Nanobody substitutions at the surface of 6-carboxy-5,6,7,8-tetrahydropterin synthase

The target is 6-carboxy-5,6,7,8-tetrahydropterin synthase, a bacterial enzyme of queuosine biosynthesis. The site combines a histidine-rich stretch of strand with a nearby loop that carries two tyrosines and runs between helices. The binder is a nanobody of 123 residues, numbered sequentially along the chain rather than by an antibody scheme. Every structure and binding outcome described here comes from computation, with no experimental measurement behind it.

Target sequence: MYEVIITQPFVAAHRLKLYDGEWEPLHGHNWKVEVRLAGKDLDRIEVLIDFLEVKKELQAFLKEIDYTYLNENLKLEGRNPSAEVVAHWLFQNMKGKIQHPVARVTKVTVWETDDCAASYAEA

Starting nanobody: QVQLQESGGGLVQAGGSLRLSCAASGRTDSIQAMGWFRQAPGKEREFVTAIKLSDGSTNYADSVKGRFTISRDNAKNTAYLQMNSLKPEDTAVYYCAGFVASDYDSGTIDLYWGQGTQVTVSS

Predicted complex (target, then binder):
Amino acid sequence: MYEVIITQPFVAAHRLKLYDGEWEPLHGHNWKVEVRLAGKDLDRIEVLIDFLEVKKELQAFLKEIDYTYLNENLKLEGRNPSAEVVAHWLFQNMKGKIQHPVARVTKVTVWETDDCAASYAEA
Amino acid sequence: QVQLQESGGGLVQAGGSLRLSCAASGRTDSIQAMGWFRQAPGKEREFVTAIKLSDGSTNYADSVKGRFTISRDNAKNTAYLQMNSLKPEDTAVYYCAGFVASDYDSGTIDLYWGQGTQVTVSS
Repeated sequence: MYEVIITQPFVAAHRLKLYDGEWEPLHGHNWKVEVRLAGKDLDRIEVLIDFLEVKKELQAFLKEIDYTYLNENLKLEGRNPSAEVVAHWLFQNMKGKIQHPVARVTKVTVWETDDCAASYAEA
Repeated sequence: QVQLQESGGGLVQAGGSLRLSCAASGRTDSIQAMGWFRQAPGKEREFVTAIKLSDGSTNYADSVKGRFTISRDNAKNTAYLQMNSLKPEDTAVYYCAGFVASDYDSGTIDLYWGQGTQVTVSS
């Protein structure tokens, strides 16, 4: 199984409703998105999928949410845009954008800080 | 520390136009983007638009796309919001927002706010 990994940053504001029912202050992060694609076969030039093609799709999508407010922009209707929820949301969007005969999106990891990340994956 | 000062609000008839300004002072080199949120009576503060200061790229809430235009003058540390084809549902207090890199938490973006300016659109 071959794997390709693409990362791109974006900035967005968010806030979570905490355990006491109160919203934390509105703040943002320098988010980093890692998209992982996998497949068994390489093409005639020994490539699983073109890095530039995947990067272009990811960049275009992230540009629509860059410097926005995730609570509204993701249409979460009061649900918390935690790193886990953002990872799942990004996975579903990238899965829908990438149409390839061999490669499939298998995992999205979202880094909220340099040392904290959450992922969503499907086999 | 970043300070934001808004101007340009007022009363206008539906279909009219207004132009808002937001001037930044203080540590303006730490501002990554400037933009606007708004808050109607009895509603949560909502995202309107933002402009990334480094490259001029913009994002807009769906409710204002095609009617509102954000621009910047980096030499003056000022953002402008041209609001055209105004509707009664655009009535709100408009808050300038600055997306500012945190000095003490490298993964965090702090949002700085102006005092707000009232925009009232009569039918």

In the starting model, the nanobody's CDR3 runs alongside the target strand, with backbone hydrogen bonds from G107 to target N30 and from I109 to target G28. Nanobody L111 and W113 cover target L26. On the loop, target Y67 is surrounded by nanobody Q32, A33, A50, K52 and F99, while target Y69 meets framework residues F37 and F47. This design is the current lead as we begin.

The first design combines A50S in CDR2 with T108I and L111S in CDR3, and is expected to be a much weaker binder. In the lead, A50 touches target Y67, T108 only grazes target H27, G28 and H29, and L111 rests against target L26 and H27. The variant cannot be placed reliably on the target, so there are no new contacts to read. The serines make two nonpolar contact residues polar, which may be costly, but the three effects cannot be separated.

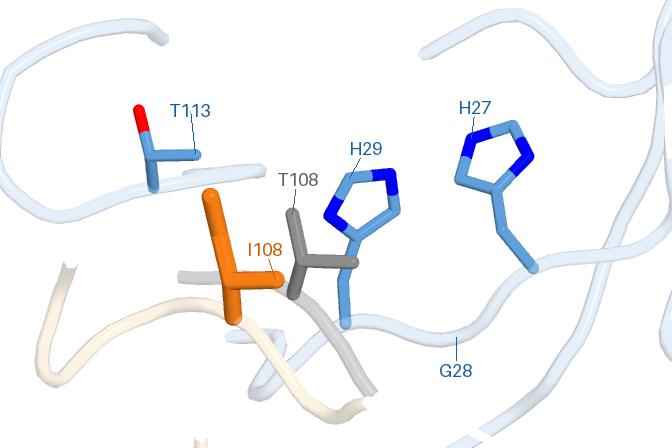
T108I near target H27, G28, H29 and T113, with the old side chain in gray, the new one in orange and target residues in blue. Only one of the repeated predictions is pictured each time, with dashes for its possible hydrogen bonds; the text follows the consensus of the predictions, so the two can differ.

L111F, made alone, is predicted to weaken binding sharply. The leucine's contact with target L26 and H27 gives way to a model with no dependable binding position. Phenylalanine is also hydrophobic, so I suspect shape: a broad, rigid ring may not fit where the branched leucine does.

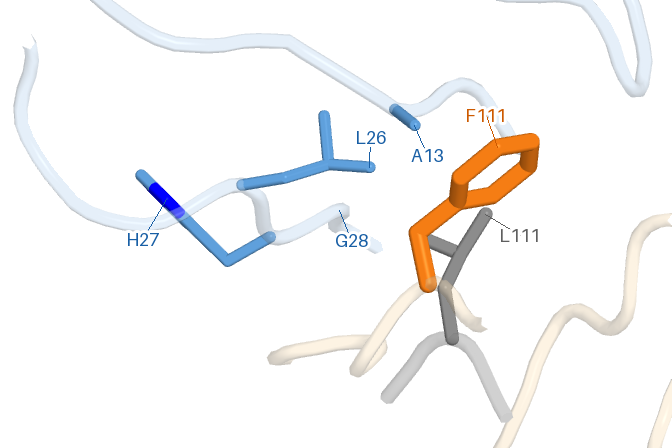
L111F with target A13, L26, H27 and G28.

At the same position, L111Y is predicted to be strongly deleterious. Again the complex is too uncertain to interpret. Adding a hydroxyl to the ring brings no rescue, and the two aromatic variants together suggest limited room beside target L26 and H27.

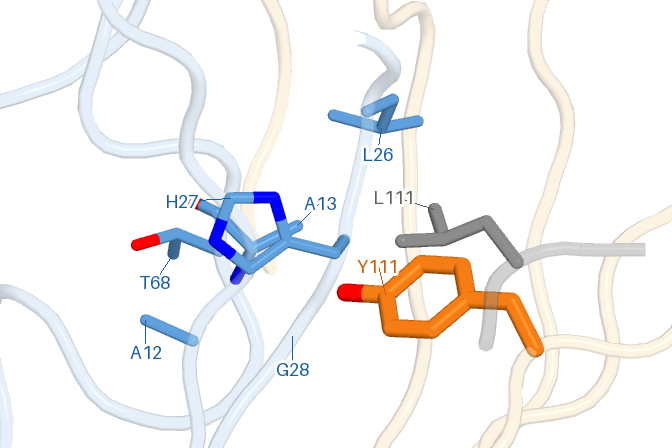
L111Y among target A12, A13, L26, H27, G28 and T68.

With I109T, the nanobody is expected to be a far weaker binder. I109 lies against target V11, G28, H29 and N30 while its backbone pairs with G28, and the threonine variant has no well-defined pose. Threonine keeps the branch at the beta carbon but is smaller and carries a hydroxyl, so the position probably needs a nonpolar surface.

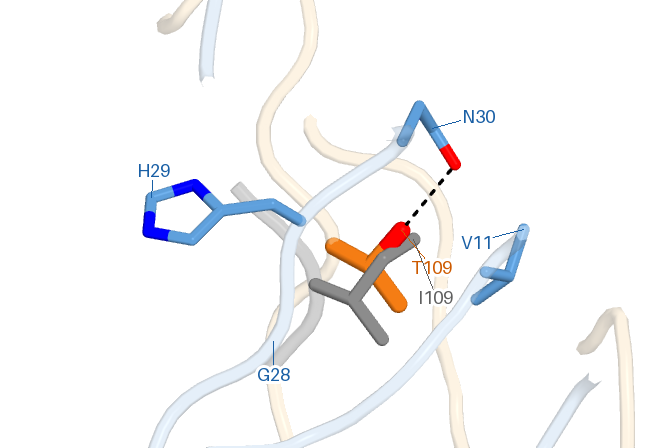
I109T beside target V11, G28, H29 and N30.

The next design makes K52Y and N59S in CDR2 along with I109L, and the set is predicted to weaken binding greatly. In the lead, K52 leans on target Y67, and N59 hydrogen bonds to the backbone of target K63 and D66. Serine may be too short to reach those groups, and leucine moves the branch point of the side chain at 109. Without a trustworthy complex or single variants, no one substitution can be blamed.

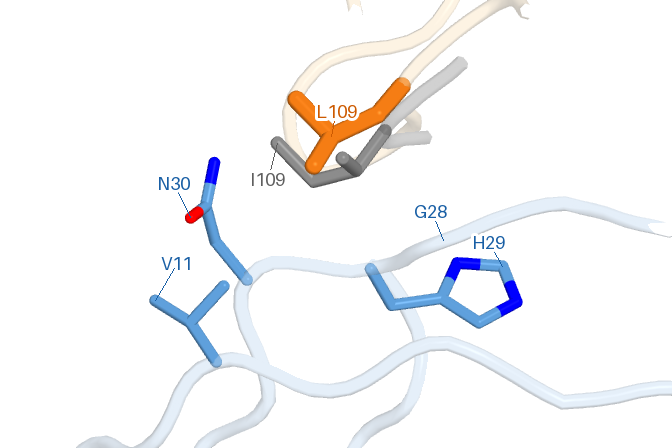
I109L with target V11, G28, H29 and N30.

A101Q, in CDR3, is predicted to strengthen binding. The alanine has no consistent contact with the target, whereas glutamine hydrogen bonds to target N30. A hydrogen bond involving backbone also appears between nanobody S106 and N30. The longer side chain seems to bring an amide within reach of a polar partner without displacing an existing contact. This design becomes the current lead.

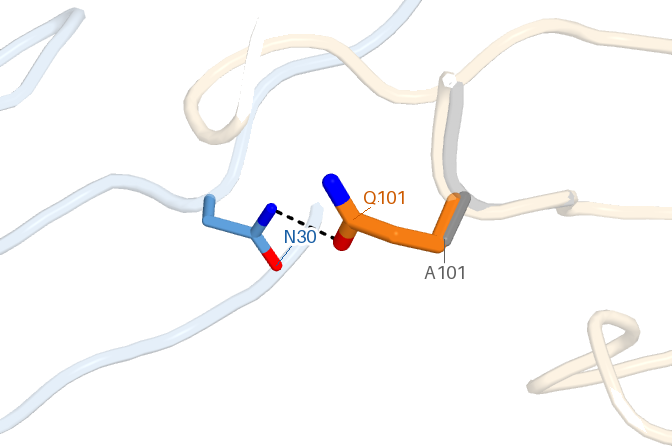
A101Q and target N30.

On that background, I109D is predicted to be severely deleterious. The isoleucine's contacts with target V11 and the G28 to N30 stretch are replaced by no credible binding mode. Burying a carboxylate beside paired backbones would cost a great deal of hydration, an explanation in keeping with the threonine result.

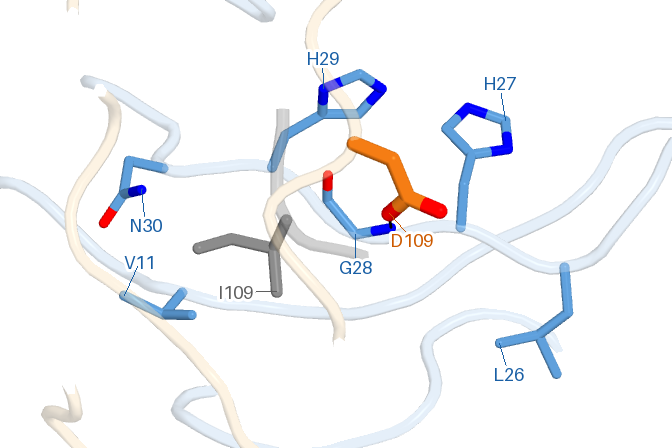
I109D amid target V11 and residues L26 through N30.

The design carrying T108Y is expected to be a stronger binder. Threonine only skims the target strand, but tyrosine makes substantial contact with target H27, H29 and T113. Side chains alternate along a strand, so 108 faces away from 109 and meets different surroundings. A flat aromatic ring is a good partner for histidines, and the added contact surface probably explains the gain. The current lead now carries A101Q and T108Y.

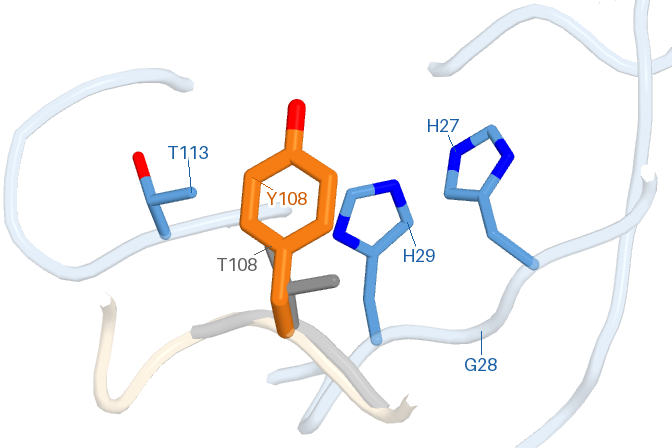
T108Y with target H27, G28, H29 and T113.

A33I, in CDR1, is predicted to weaken binding markedly. Here the complex can still be read. Isoleucine keeps the alanine's contact with target Y67 and also reaches target V11, but nanobody Q32 loses both its hydrogen bond and its packing with Y67, and nanobody F99 exchanges Y67 for target A13. The extra bulk appears to disrupt the cluster around the tyrosine, so a residue can gain contact while the interface as a whole suffers.

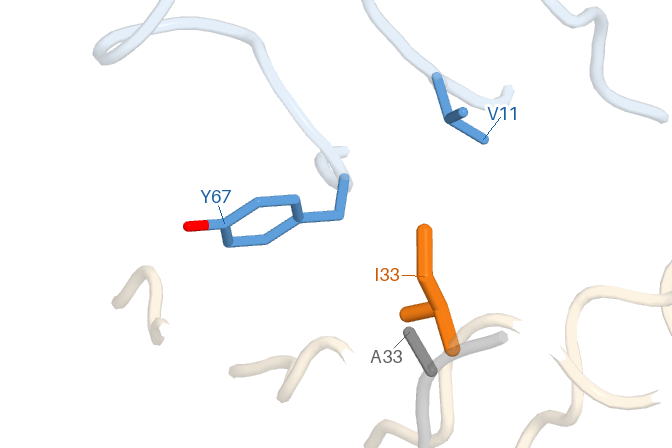
A33I with target V11 and Y67.

Combining N59S, Y108R and L111I gives a design expected to be a much weaker binder. It alters the residue bonded to the backbone of target K63 and D66, removes the ring lying against target H27 and H29, and reshapes the side chain on target L26. The prediction settles on no clear pose, and any of these changes could be responsible.

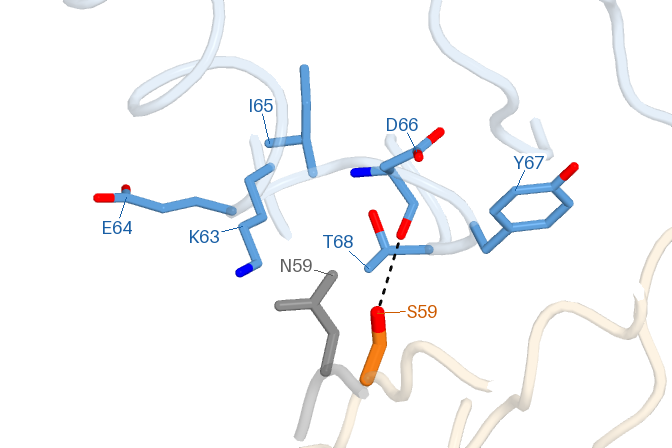
N59S alongside target residues K63 through T68.

I109V is predicted to be neutral. Valine retains the backbone hydrogen bond to target G28 and the contacts with V11 and G28, while those with H29 and N30 drop away. Elsewhere, nanobody F37 picks up target L26. Valine has nearly the shape of threonine, so the contrast between them points to polarity as threonine's problem. The current lead keeps its isoleucine.

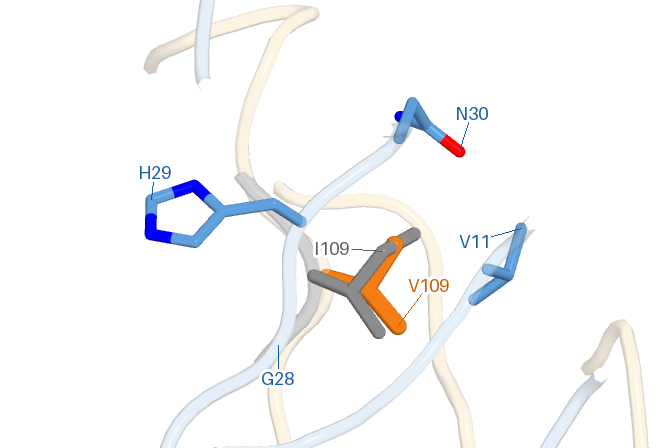
I109V next to target V11, G28, H29 and N30.

Taken together, A33G, S106K and I109V are predicted to be beneficial. Glycine at 33 all but gives up contact with target Y67. Lysine at 106 keeps the backbone-mediated hydrogen bond to target N30 but loses the serine's bond to target D114, and V109 stays paired with target G28 while touching G28 and H29. Around them, nanobody F47 gains contact with Y67, K52 forms a salt bridge with target D66, and Q32 hydrogen bonds to N30 as Q101 lets go of it.

Removing the methyl group at 33 may let the target loop settle more closely, which would fit the result with isoleucine there. That is only an inference: valine alone makes no difference, and the other two substitutions are not tested separately. All three are carried into the current lead.

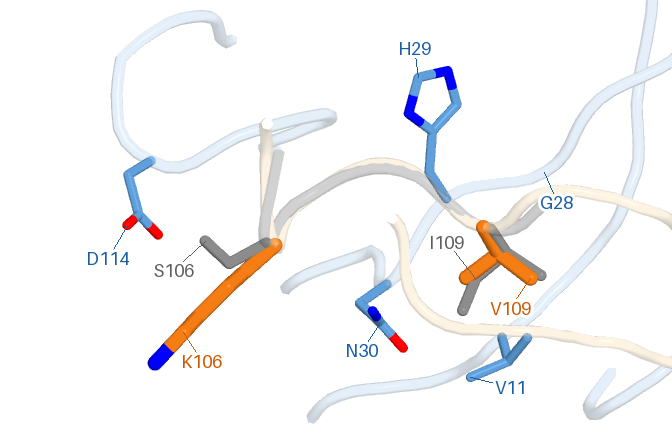
I109V and S106K with target V11, G28, H29, N30 and D114.

A design with Q32N, N59Y and Q101H is expected to be a far weaker binder. In the lead, Q32 hydrogen bonds to target N30 and Y67, N59 bonds to the backbone of target K63 and D66, and Q101 only brushes N30. The variant finds no convincing position on the target. Putting a large ring in place of the small amide at 59 is a plausible cause, though it is not isolated.

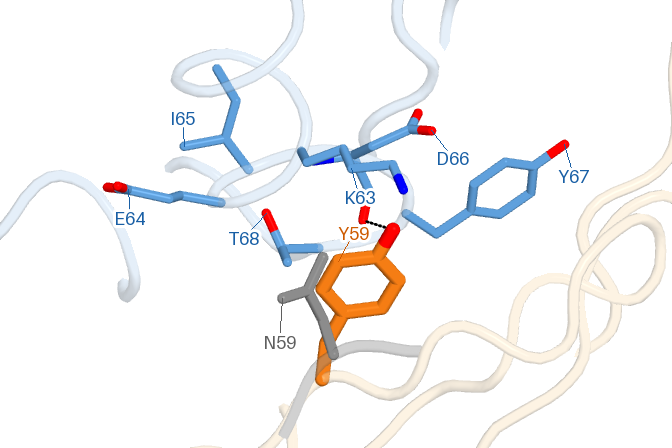
N59Y with target residues K63 through T68.

For Q32L, binding is predicted to be essentially unchanged. Leucine still lies against target Y67 but cannot make the glutamine's hydrogen bonds to Y67 and N30. Nanobody Q101 regains its bond to N30, which may compensate. The polar group at 32 therefore looks dispensable here, although the current lead retains glutamine.

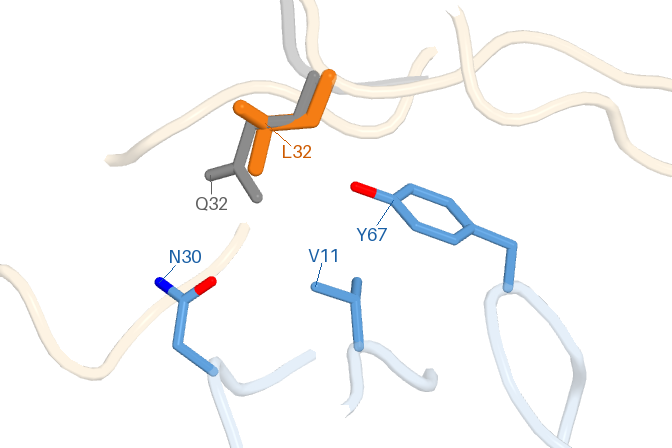
Q32L near target V11, N30 and Y67.

One position earlier in CDR1, I31T is predicted to be neutral. Neither side chain makes lasting contact with the target, which probably explains why the same exchange that matters so much at 109 has little effect here. It is not carried forward.

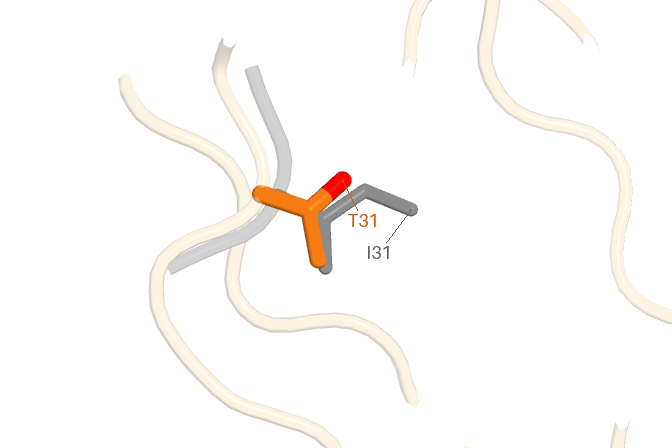
I31T, with no target residue close enough to be drawn.

The combination of Q32F, N59K and V109Y is predicted to be highly deleterious. It replaces the amides that bond to target N30, Y67 and the backbone of K63 and D66, and puts a ring where valine fits against target G28 and H29. No reliable complex emerges. Crowding at 109 would be unsurprising, but the other substitutions may contribute as well.

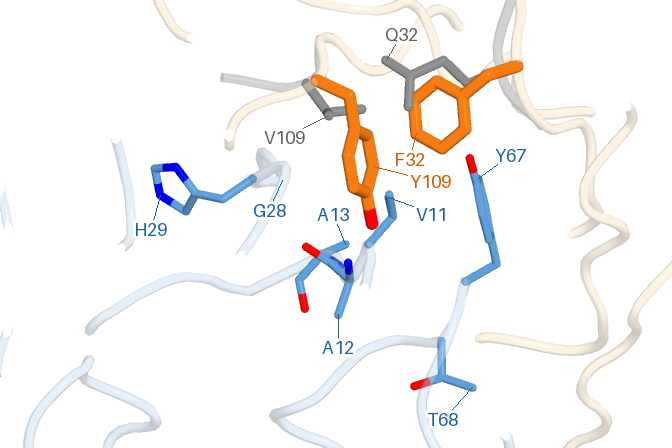
V109Y and Q32F, laid onto the earlier design's pose, with target V11, A12, A13, G28, H29, Y67 and T68.

G33S, D105Y and V109A together are predicted to weaken binding substantially. They restore a side chain near target Y67, swap the aspartate touching target T113 for a ring, and trim the nonpolar contact with target G28 and H29. The pose is again unresolved, so I cannot tell whether added bulk or lost packing matters more.

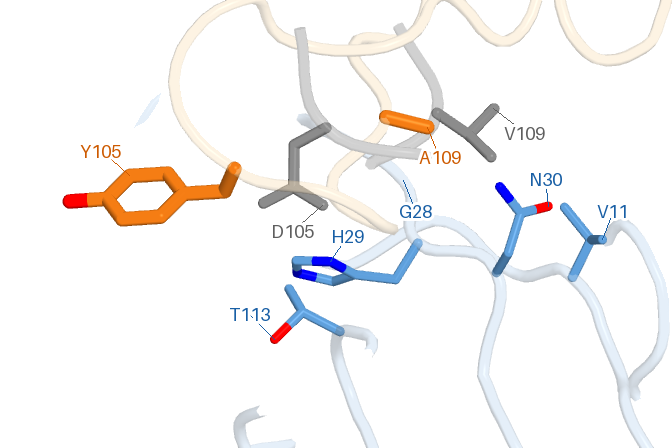
V109A and D105Y with target V11, G28, H29, N30 and T113.

With K52Y, F99M and L111G, the design is expected to be a much weaker binder. Tyrosine cannot keep the K52 salt bridge to target D66, methionine removes an aromatic neighbor of target Y67, and glycine leaves no side chain to meet target L26. Each is a reasonable suspect, and the model is too uncertain to choose among them.

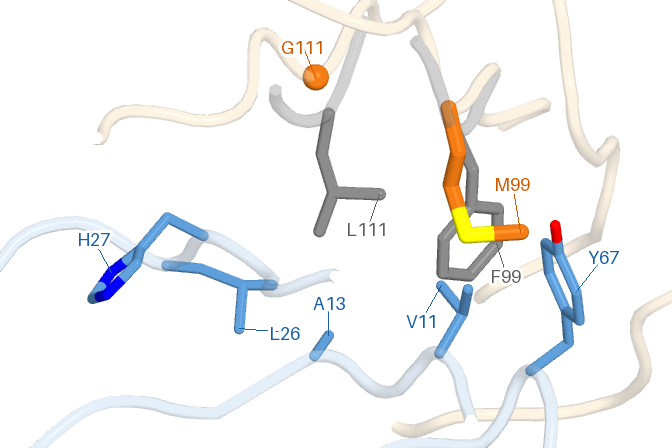
F99M and L111G, laid onto the earlier design's pose, with target V11, A13, L26, H27 and Y67.

The best design overall carries A33G, A101Q, S106K, T108Y and I109V. It is expected to be a much stronger binder than the starting nanobody, and its interface is modelled with confidence.

Final nanobody: QVQLQESGGGLVQAGGSLRLSCAASGRTDSIQGMGWFRQAPGKEREFVTAIKLSDGSTNYADSVKGRFTISRDNAKNTAYLQMNSLKPEDTAVYYCAGFVQSDYDKGYVDLYWGQGTQVTVSS

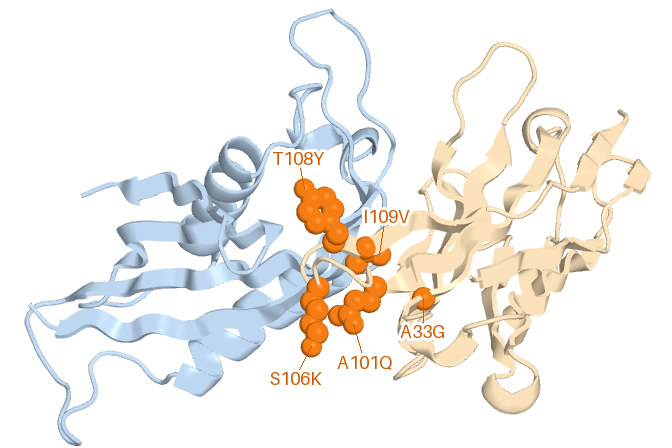
The whole final complex, with the target in pale blue, the nanobody in pale orange and side chains that differ from the start as orange spheres.

For this target, the predictions favor a CDR3 whose backbone pairs with target G28 and N30 through positions 109 and 107. They favor isoleucine or valine at 109, tyrosine at 108 against target H27 and H29, and leucine at 111 beside target L26, which nanobody F37 and W113 also cover. Glutamine at 101 or 32 can supply a hydrogen bond to target N30.

At the target loop, the predictions favor glycine or alanine at 33, leaving room for target Y67 among nanobody Q32, F47, A50, K52 and F99. Leucine serves about as well as glutamine at 32. K52 by target D66 and N59 on the loop backbone are worth retaining, although they are only ever changed in combinations. The clearest things to avoid, by these predictions, are polar or charged side chains at 109, aromatic rings at 111 and bulk at 33.